Student: A tryptophan sits on a helix of this target, 6-carboxy-5,6,7,8-tetrahydropterin synthase, among hydrophobic and charged neighbours. What does such a site want from an antibody Fv?

Target: MYYVKKRLEISASHQLHLSYESKCENLHGHNWIITVYCRAKDLNRDGMVIDFSVIKNVIKEKFDHKNLNDILPFNPTAENMARWICEQIPRCYKVEVQESENNTACYEED

Starting design: VH: QVQLVQSGAEVKKPGASVKVSCKAFGYTSIDPYMHWVRQAPGQGLEWVGWINTLKGRTNYAQKFQGRVTMTRDTSISTAYMELSRLRSDDTAVYYCARIILGEGLTIIWGQGTMVTVSS VL: DIQMTQSPSSVSASVGDRVTIACRASESIGIVLNWYQQRPGKAPQLLIYAASKLQSGVPSRFSGSGSGTDFTLTINSLQPEDFATYYCQQINYDSWTFGGGTKLEIK

Predicted starting complex, target first:
Amino acid sequence: MYYVKKRLEISASHQLHLSYESKCENLHGHNWIITVYCRAKDLNRDGMVIDFSVIKNVIKEKFDHKNLNDILPFNPTAENMARWICEQIPRCYKVEVQESENNTACYEED
Amino acid sequence: QVQLVQSGAEVKKPGASVKVSCKAFGYTSIDPYMHWVRQAPGQGLEWVGWINTLKGRTNYAQKFQGRVTMTRDTSISTAYMELSRLRSDDTAVYYCARIILGEGLTIIWGQGTMVTVSS
Amino acid sequence: DIQMTQSPSSVSASVGDRVTIACRASESIGIVLNWYQQRPGKAPQLLIYAASKLQSGVPSRFSGSGSGTDFTLTINSLQPEDFATYYCQQINYDSWTFGGGTKLEIK
Repeated sequence: MYYVKKRLEISASHQLHLSYESKCENLHGHNWIITVYCRAKDLNRDGMVIDFSVIKNVIKEKFDHKNLNDILPFNPTAENMARWICEQIPRCYKVEVQESENNTACYEED
Repeated sequence: QVQLVQSGAEVKKPGASVKVSCKAFGYTSIDPYMHWVRQAPGQGLEWVGWINTLKGRTNYAQKFQGRVTMTRDTSISTAYMELSRLRSDDTAVYYCARIILGEGLTIIWGQGTMVTVSS
Repeated sequence: DIQMTQSPSSVSASVGDRVTIACRASESIGIVLNWYQQRPGKAPQLLIYAASKLQSGVPSRFSGSGSGTDFTLTINSLQPEDFATYYCQQINYDSWTFGGGTKLEIK
């Protein structure tokens, strides 16, 4: 099994709608650190699991400098972002989304 | 312009299977989920499940577990829903539907496929 | 699983009336709530997403409000083409859930 990962940073804003009152119910921005983990048993014809530029383009084109509420169909929590990104990238099995230095969410496929 | 075009109406006997197709046109970027929703005559909308057309992962409503199989053929941009061991209460219009993301949200629906199960 | 309860199940109204349709979620869903119009023999058409945002091309007489568990669709100055069935919908990764529908009939 071959494994690769790519870490990148984006700037995006979001607003959460929660069952309780919170500061997260106001629009605010973060620098998000996203780490994408991909794997394959067999490499492609160029000897790669996946081209790292594919990962970059999916994430940068969809999220960088965006309001996540305009581009996600659901409450844009770090958890939902992690799963959304994982479902968009071929051969991806795990995504970590760091919304701040101390707060990281992870989605991993079984 | 994105469009979903479904296969034609089907008449089946109880115990048979039916396979409905849904072909996507006009995509330049792919939202990977294709949803299936059915509506029996005079009834409300009932979610059947989804397939991630990029990765092949599926999730089915519990009511349909063991009877429904969703597949796709990425080379022709087509998703399929197969329902087996049909009974008369499976008579419904079956829709495919897809979320389109951009500046805002859109959900597009196929025209529907009538499946009639009768003896 | 989240349950969506829609009321009333039917309403009778005249052209020009204001109509309000309610949808209640069994637990808080934030604003992740859509409204559809379905005319007989047609696929559902999205009217409102994110509880209150009008889909492109939808007349301004339609409006949505609410958050958490309680949501409303309002049609101001009802038109002949508005006689249809209306559904609310909650979406998440695992499933879609629809309300039972509200049939809007001419009085």

Tutor: The structures and binding outcomes here are all computed predictions, not measurements. Numbering runs sequentially along each chain, and residues without a heavy-chain or light-chain label are the target's. That tryptophan, Trp84, starts against heavy-chain Leu101 and light-chain Tyr93.

Student: Before I order heavy-chain proline 32 to histidine, does it hurt binding?

Tutor: No, it's predicted to be essentially neutral, so the baseline stays. Histidine keeps proline's packing against Gln88 and adds a backbone hydrogen bond to it, without evident benefit.

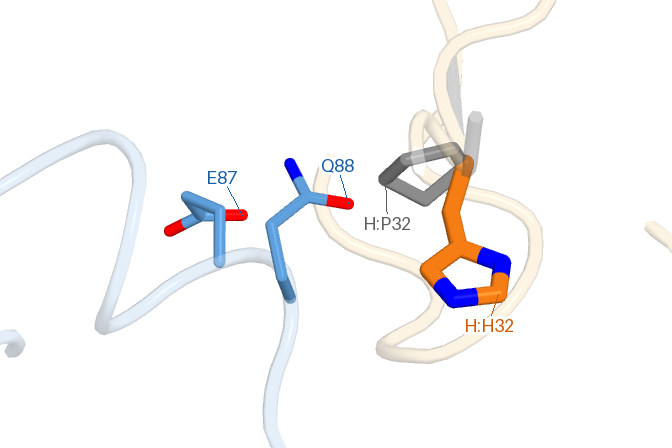
Heavy-chain proline 32 (gray) to histidine (orange), with target Glu87 and Gln88 (blue). Only one of the repeated predictions is pictured each time, with dashes for its possible hydrogen bonds; only those that persist from model to model count as bonds in the text.

Student: Would heavy-chain arginine 57 to tyrosine, with heavy-chain glutamate 103 to tyrosine, raise or lower binding?

Tutor: Lower it, the prediction says, so neither is kept. At heavy-chain 57, tyrosine hydrogen-bonds to Glu109 but cannot replace arginine's salt bridge to Glu87. Heavy-chain 103 has no steady contact either way, though it could still contribute.

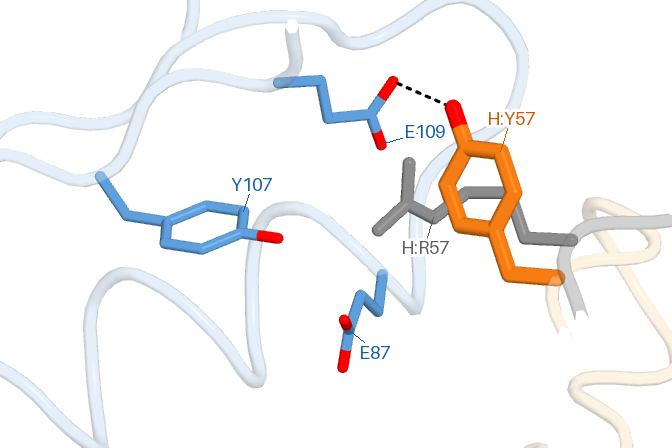
Heavy-chain arginine 57 to tyrosine, with target Glu87, Tyr107 and Glu109.

Student: Gain, loss or no change from light-chain tyrosine 93 to arginine?

Tutor: No predicted change, and tyrosine stays. Its ring lies against Phe74, Asn80, Arg83 and Trp84, whereas arginine finds no lasting partner. The contacts don't explain why that loss is tolerated.

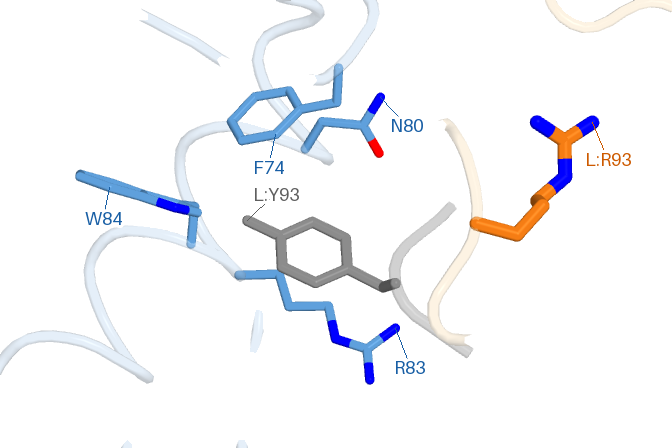
Light-chain tyrosine 93 to arginine, with target Phe74, Asn80, Arg83 and Trp84.

Student: Do heavy-chain leucine 101 to phenylalanine and light-chain isoleucine 31 to histidine make a weaker binder?

Tutor: Not weaker, just equivalent in the prediction, so the baseline stands. The larger phenylalanine reaches Lys62 and Ile71 as well as Trp84, while histidine rests against His17 as isoleucine does.

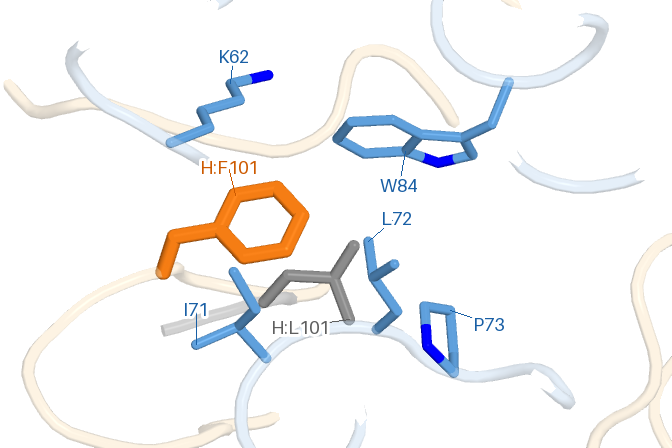
Heavy-chain leucine 101 to phenylalanine, with target Lys62, Ile71 and Trp84.

Student: What do heavy-chain asparagine 52 to lysine and light-chain lysine 53 to glutamine do to the interaction?

Tutor: They're predicted to loosen it greatly, and both are dropped. In the baseline, the asparagine hydrogen-bonds to Glu87's backbone and side chain, and the light-chain lysine pairs with Asp70. The variant cannot be placed reliably, so its contacts are unknown.

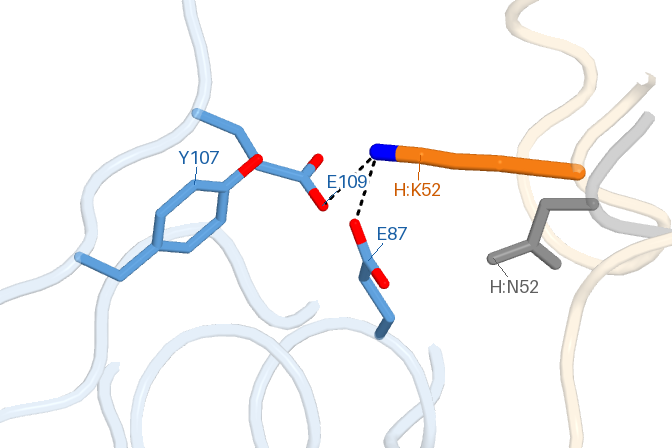
Heavy-chain asparagine 52 to lysine, with target Glu87, Tyr107 and Glu109.

Student: Does heavy-chain proline 32 to arginine hurt binding?

Tutor: No, it's computed as neutral, and proline remains. Like histidine, arginine packs against Gln88 and adds a backbone hydrogen bond, suggesting that this bond alone is worth little.

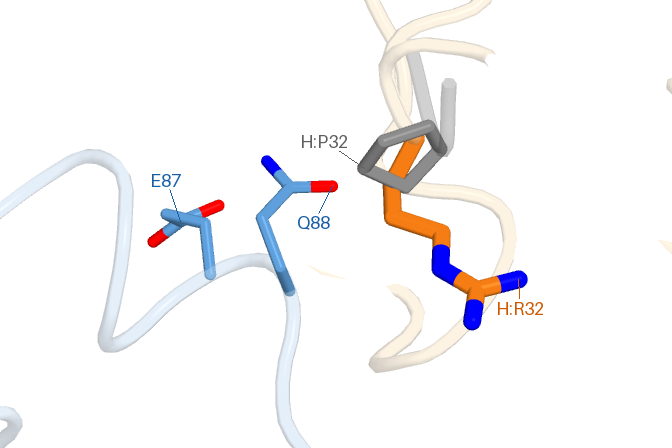
Heavy-chain proline 32 to arginine, with target Glu87 and Gln88.

Student: Relative to the baseline, would light-chain tyrosine 93 to leucine raise or lower binding?

Tutor: It's expected to raise it, and this becomes the baseline. Leucine still meets Phe74, Asn80, Arg83 and Trp84, trading hydrogen bonds to the Asn80 and Trp84 backbones for a backbone bond with Arg83. A compact hydrophobic side chain may fit this patch more comfortably.

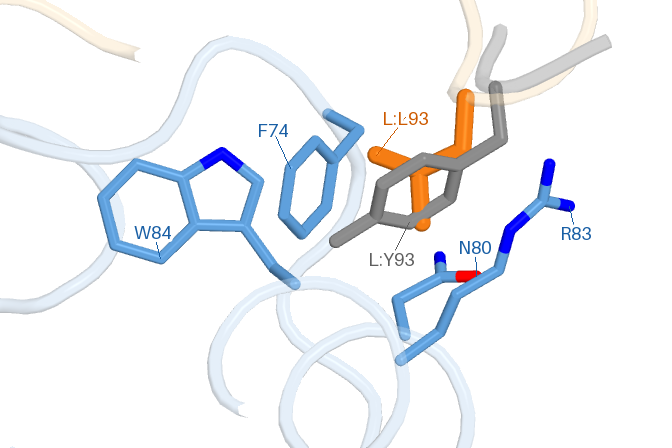
Light-chain tyrosine 93 to leucine, with target Phe74, Asn80, Arg83 and Trp84.

Student: Gain, loss or no change from heavy-chain leucine 54 to glycine with light-chain isoleucine 91 to valine?

Tutor: A predicted loss, so neither carries forward. Glycine gives up leucine's packing against Gln88, Ile89 and Pro90, and the shorter valine only grazes Pro73. Either loss of nonpolar contact could be responsible.

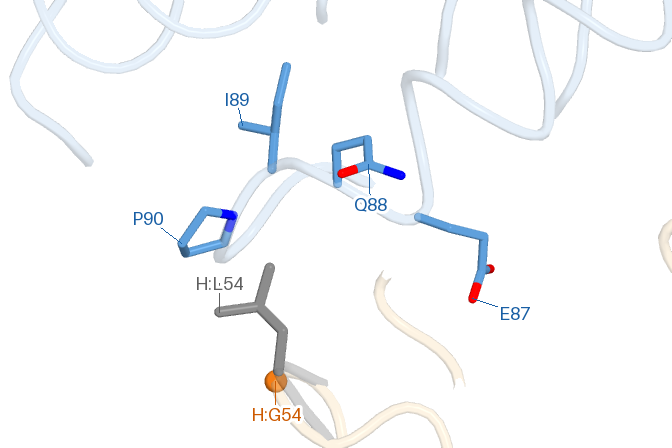
Heavy-chain leucine 54 to glycine, with target Gln88, Ile89 and Pro90.

Student: Is the binder weaker with light-chain isoleucine 31 to leucine and light-chain leucine 93 to serine?

Tutor: Yes, weaker as modelled, so the baseline holds. Light-chain 31 still touches His17, but the small, polar serine loses the patch around Phe74 and Trp84. That is a plausible cause, though this trial doesn't isolate it.

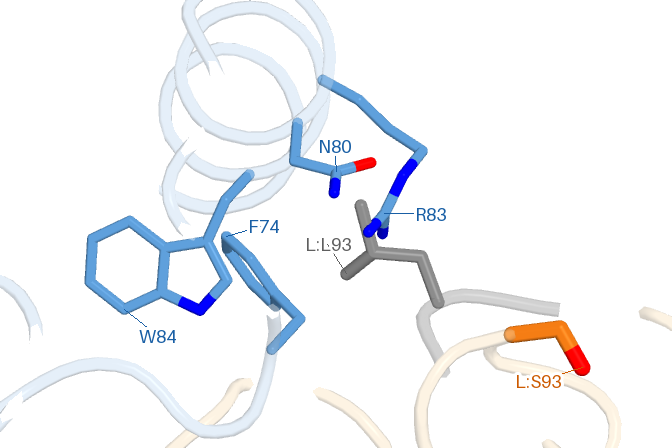
Light-chain leucine 93 to serine, with target Phe74, Asn80, Arg83 and Trp84.

Student: Say what heavy-chain arginine 57 to tyrosine does on its own.

Tutor: It loosens the predicted interaction, so arginine stays. The Glu87 salt bridge disappears, and heavy-chain Asn52 loses a hydrogen bond to that glutamate. New hydrogen bonds, from the tyrosine to Glu109 and from heavy-chain Tyr33 to Glu87, apparently don't make up for a positive charge beside these acidic residues.

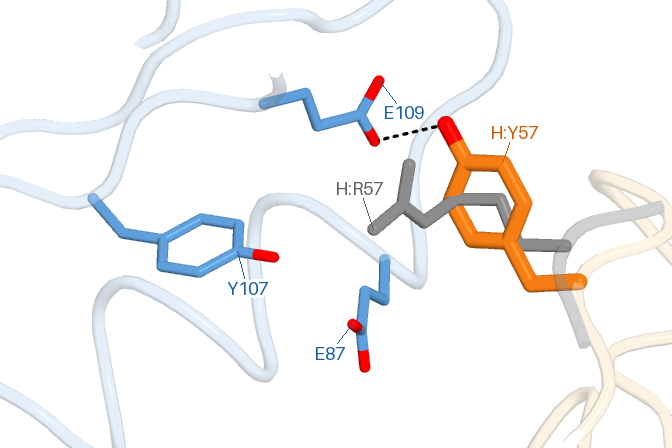
Heavy-chain arginine 57 to tyrosine, with target Glu87, Tyr107 and Glu109.

Student: Would heavy-chain proline 32 to lysine plus heavy-chain leucine 101 to isoleucine hurt binding?

Tutor: No, the pair is predicted to help, and both join the baseline. Lysine keeps the Gln88 packing and adds a backbone hydrogen bond there. Isoleucine retains Ile71 and Trp84, loses Pro73 and gains a backbone hydrogen bond with Lys62. Heavy-chain Ile30 also settles against Trp84. Neither substitution can take sole credit.

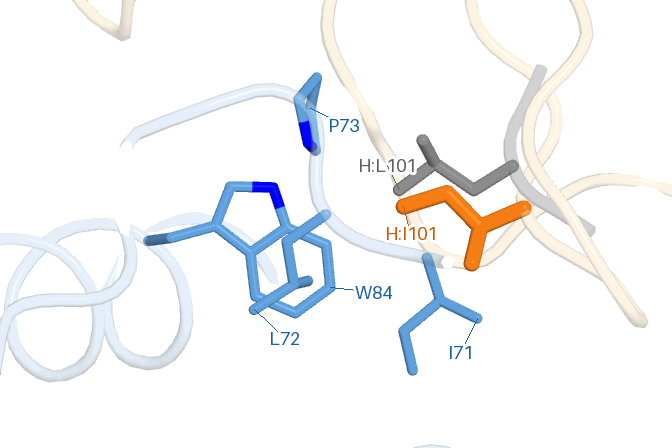
Heavy-chain leucine 101 to isoleucine, with target Ile71, Pro73 and Trp84.

Student: Would heavy-chain asparagine 52 to lysine, with light-chain aspartate 94 to glutamate, raise or lower binding?

Tutor: Lower it sharply, by prediction, so both are discarded. Light-chain 94 keeps its Arg83 salt bridge. Lysine replaces asparagine's hydrogen bonds with a salt bridge to Glu87, but sits near the positive Arg83, and heavy-chain Arg57 loses its own Glu87 bridge. Both trials containing this lysine fare badly, which suggests crowded charges, although neither tests it alone.

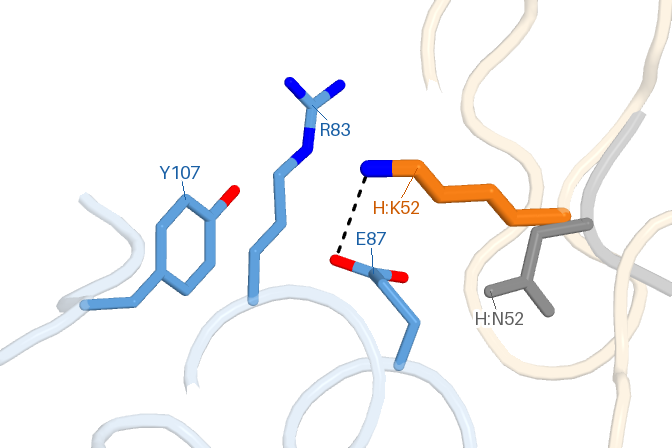
Heavy-chain asparagine 52 to lysine, with target Arg83, Glu87 and Tyr107.

Student: Gain, loss or no change from light-chain isoleucine 31 to threonine and light-chain isoleucine 91 to glutamate?

Tutor: No computed change, and neither is adopted. Threonine leaves His17 and just brushes Asn69. Glutamate preserves the packing against Pro73, perhaps through its nonpolar stem.

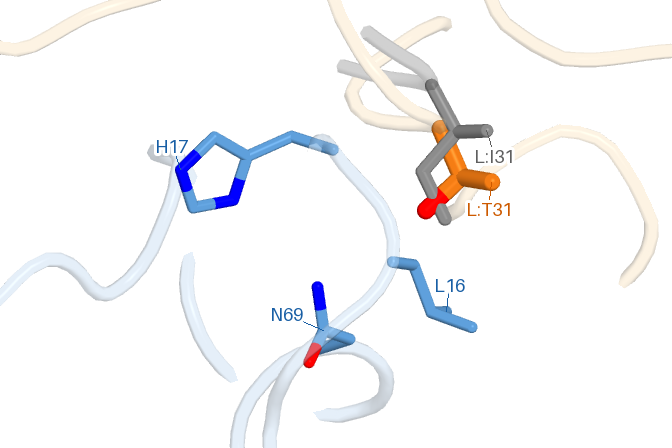
Light-chain isoleucine 31 to threonine, with target Leu16, His17 and Asn69.

Student: Do heavy-chain leucine 54 to tryptophan and heavy-chain lysine 55 to tyrosine weaken the binder?

Tutor: Yes, it's predicted to be far weaker, so the baseline stays. There, leucine nestles against Gln88, Ile89 and Pro90, while lysine bonds to the Cys86 and Cys92 backbones and pairs with Glu109. Bulky rings may not fit, and the charge is lost, but no trustworthy arrangement emerges to confirm either explanation.

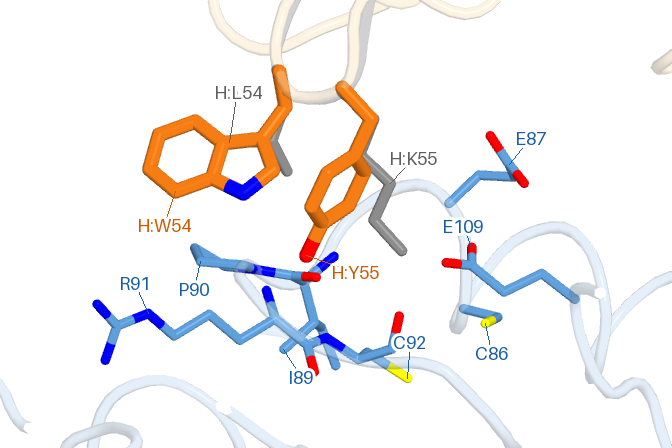
Heavy-chain leucine 54 to tryptophan and lysine 55 to tyrosine, laid onto the earlier design's pose, with target Cys86, Pro90, Cys92 and Glu109.

Student: What do heavy-chain threonine 53 to valine and light-chain isoleucine 31 to threonine do to the interaction?

Tutor: They tighten the modelled interaction, and both are kept. Heavy-chain 53 has no steady target contact before or after, and light-chain 31 stays against His17, so the contacts leave this gain unexplained.

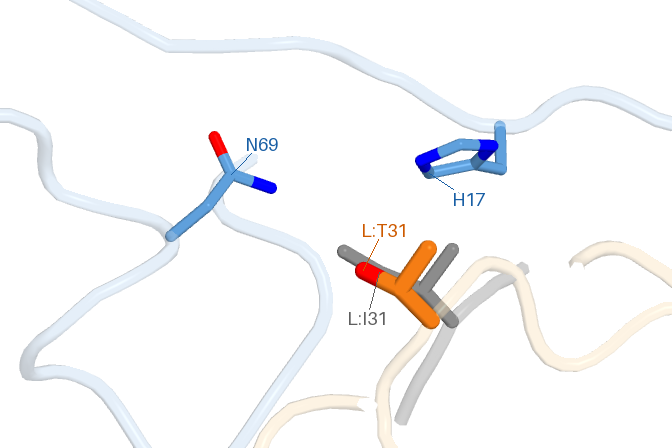
Light-chain isoleucine 31 to threonine, with target His17 and Asn69.

Student: Where does that leave the design?

Tutor: The overall best carries heavy-chain Lys32, Val53 and Ile101 with light-chain Thr31 and Leu93. It is predicted to bind far better than the start, with a confidently modelled interface.

Final design: VH: QVQLVQSGAEVKKPGASVKVSCKAFGYTSIDKYMHWVRQAPGQGLEWVGWINVLKGRTNYAQKFQGRVTMTRDTSISTAYMELSRLRSDDTAVYYCARIIIGEGLTIIWGQGTMVTVSS VL: DIQMTQSPSSVSASVGDRVTIACRASESIGTVLNWYQQRPGKAPQLLIYAASKLQSGVPSRFSGSGSGTDFTLTINSLQPEDFATYYCQQINLDSWTFGGGTKLEIK

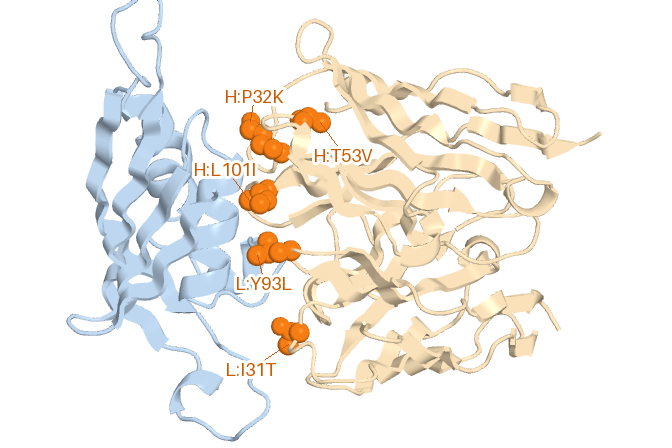
The final complex, with the target pale blue, the binder pale orange and side chains that differ from the start as orange spheres.

Student: So what does this target want?

Tutor: Around Glu87 and Glu109, the predictions favor a precise polar arrangement from the heavy chain's second binding loop: a small, neutral hydrogen-bonder at 52 and positive side chains at 55 and 57, with leucine at 54 covering Pro90.

Around Trp84, they favor medium aliphatic side chains, namely light-chain Leu93 and heavy-chain Ile30 and Ile101, though only the leucine's benefit is isolated. Light-chain Lys53 and Asp94 supply complementary charges for the target's Asp70 and Arg83. Heavy-chain 32 and light-chain 31 appear more tolerant.

The predictions argue against tyrosine at heavy-chain 57. Less certainly, since the substitutions come paired, they disfavor lysine at heavy-chain 52, large aromatics at heavy-chain 54 and 55, and very small residues at heavy-chain 54 or light-chain 93.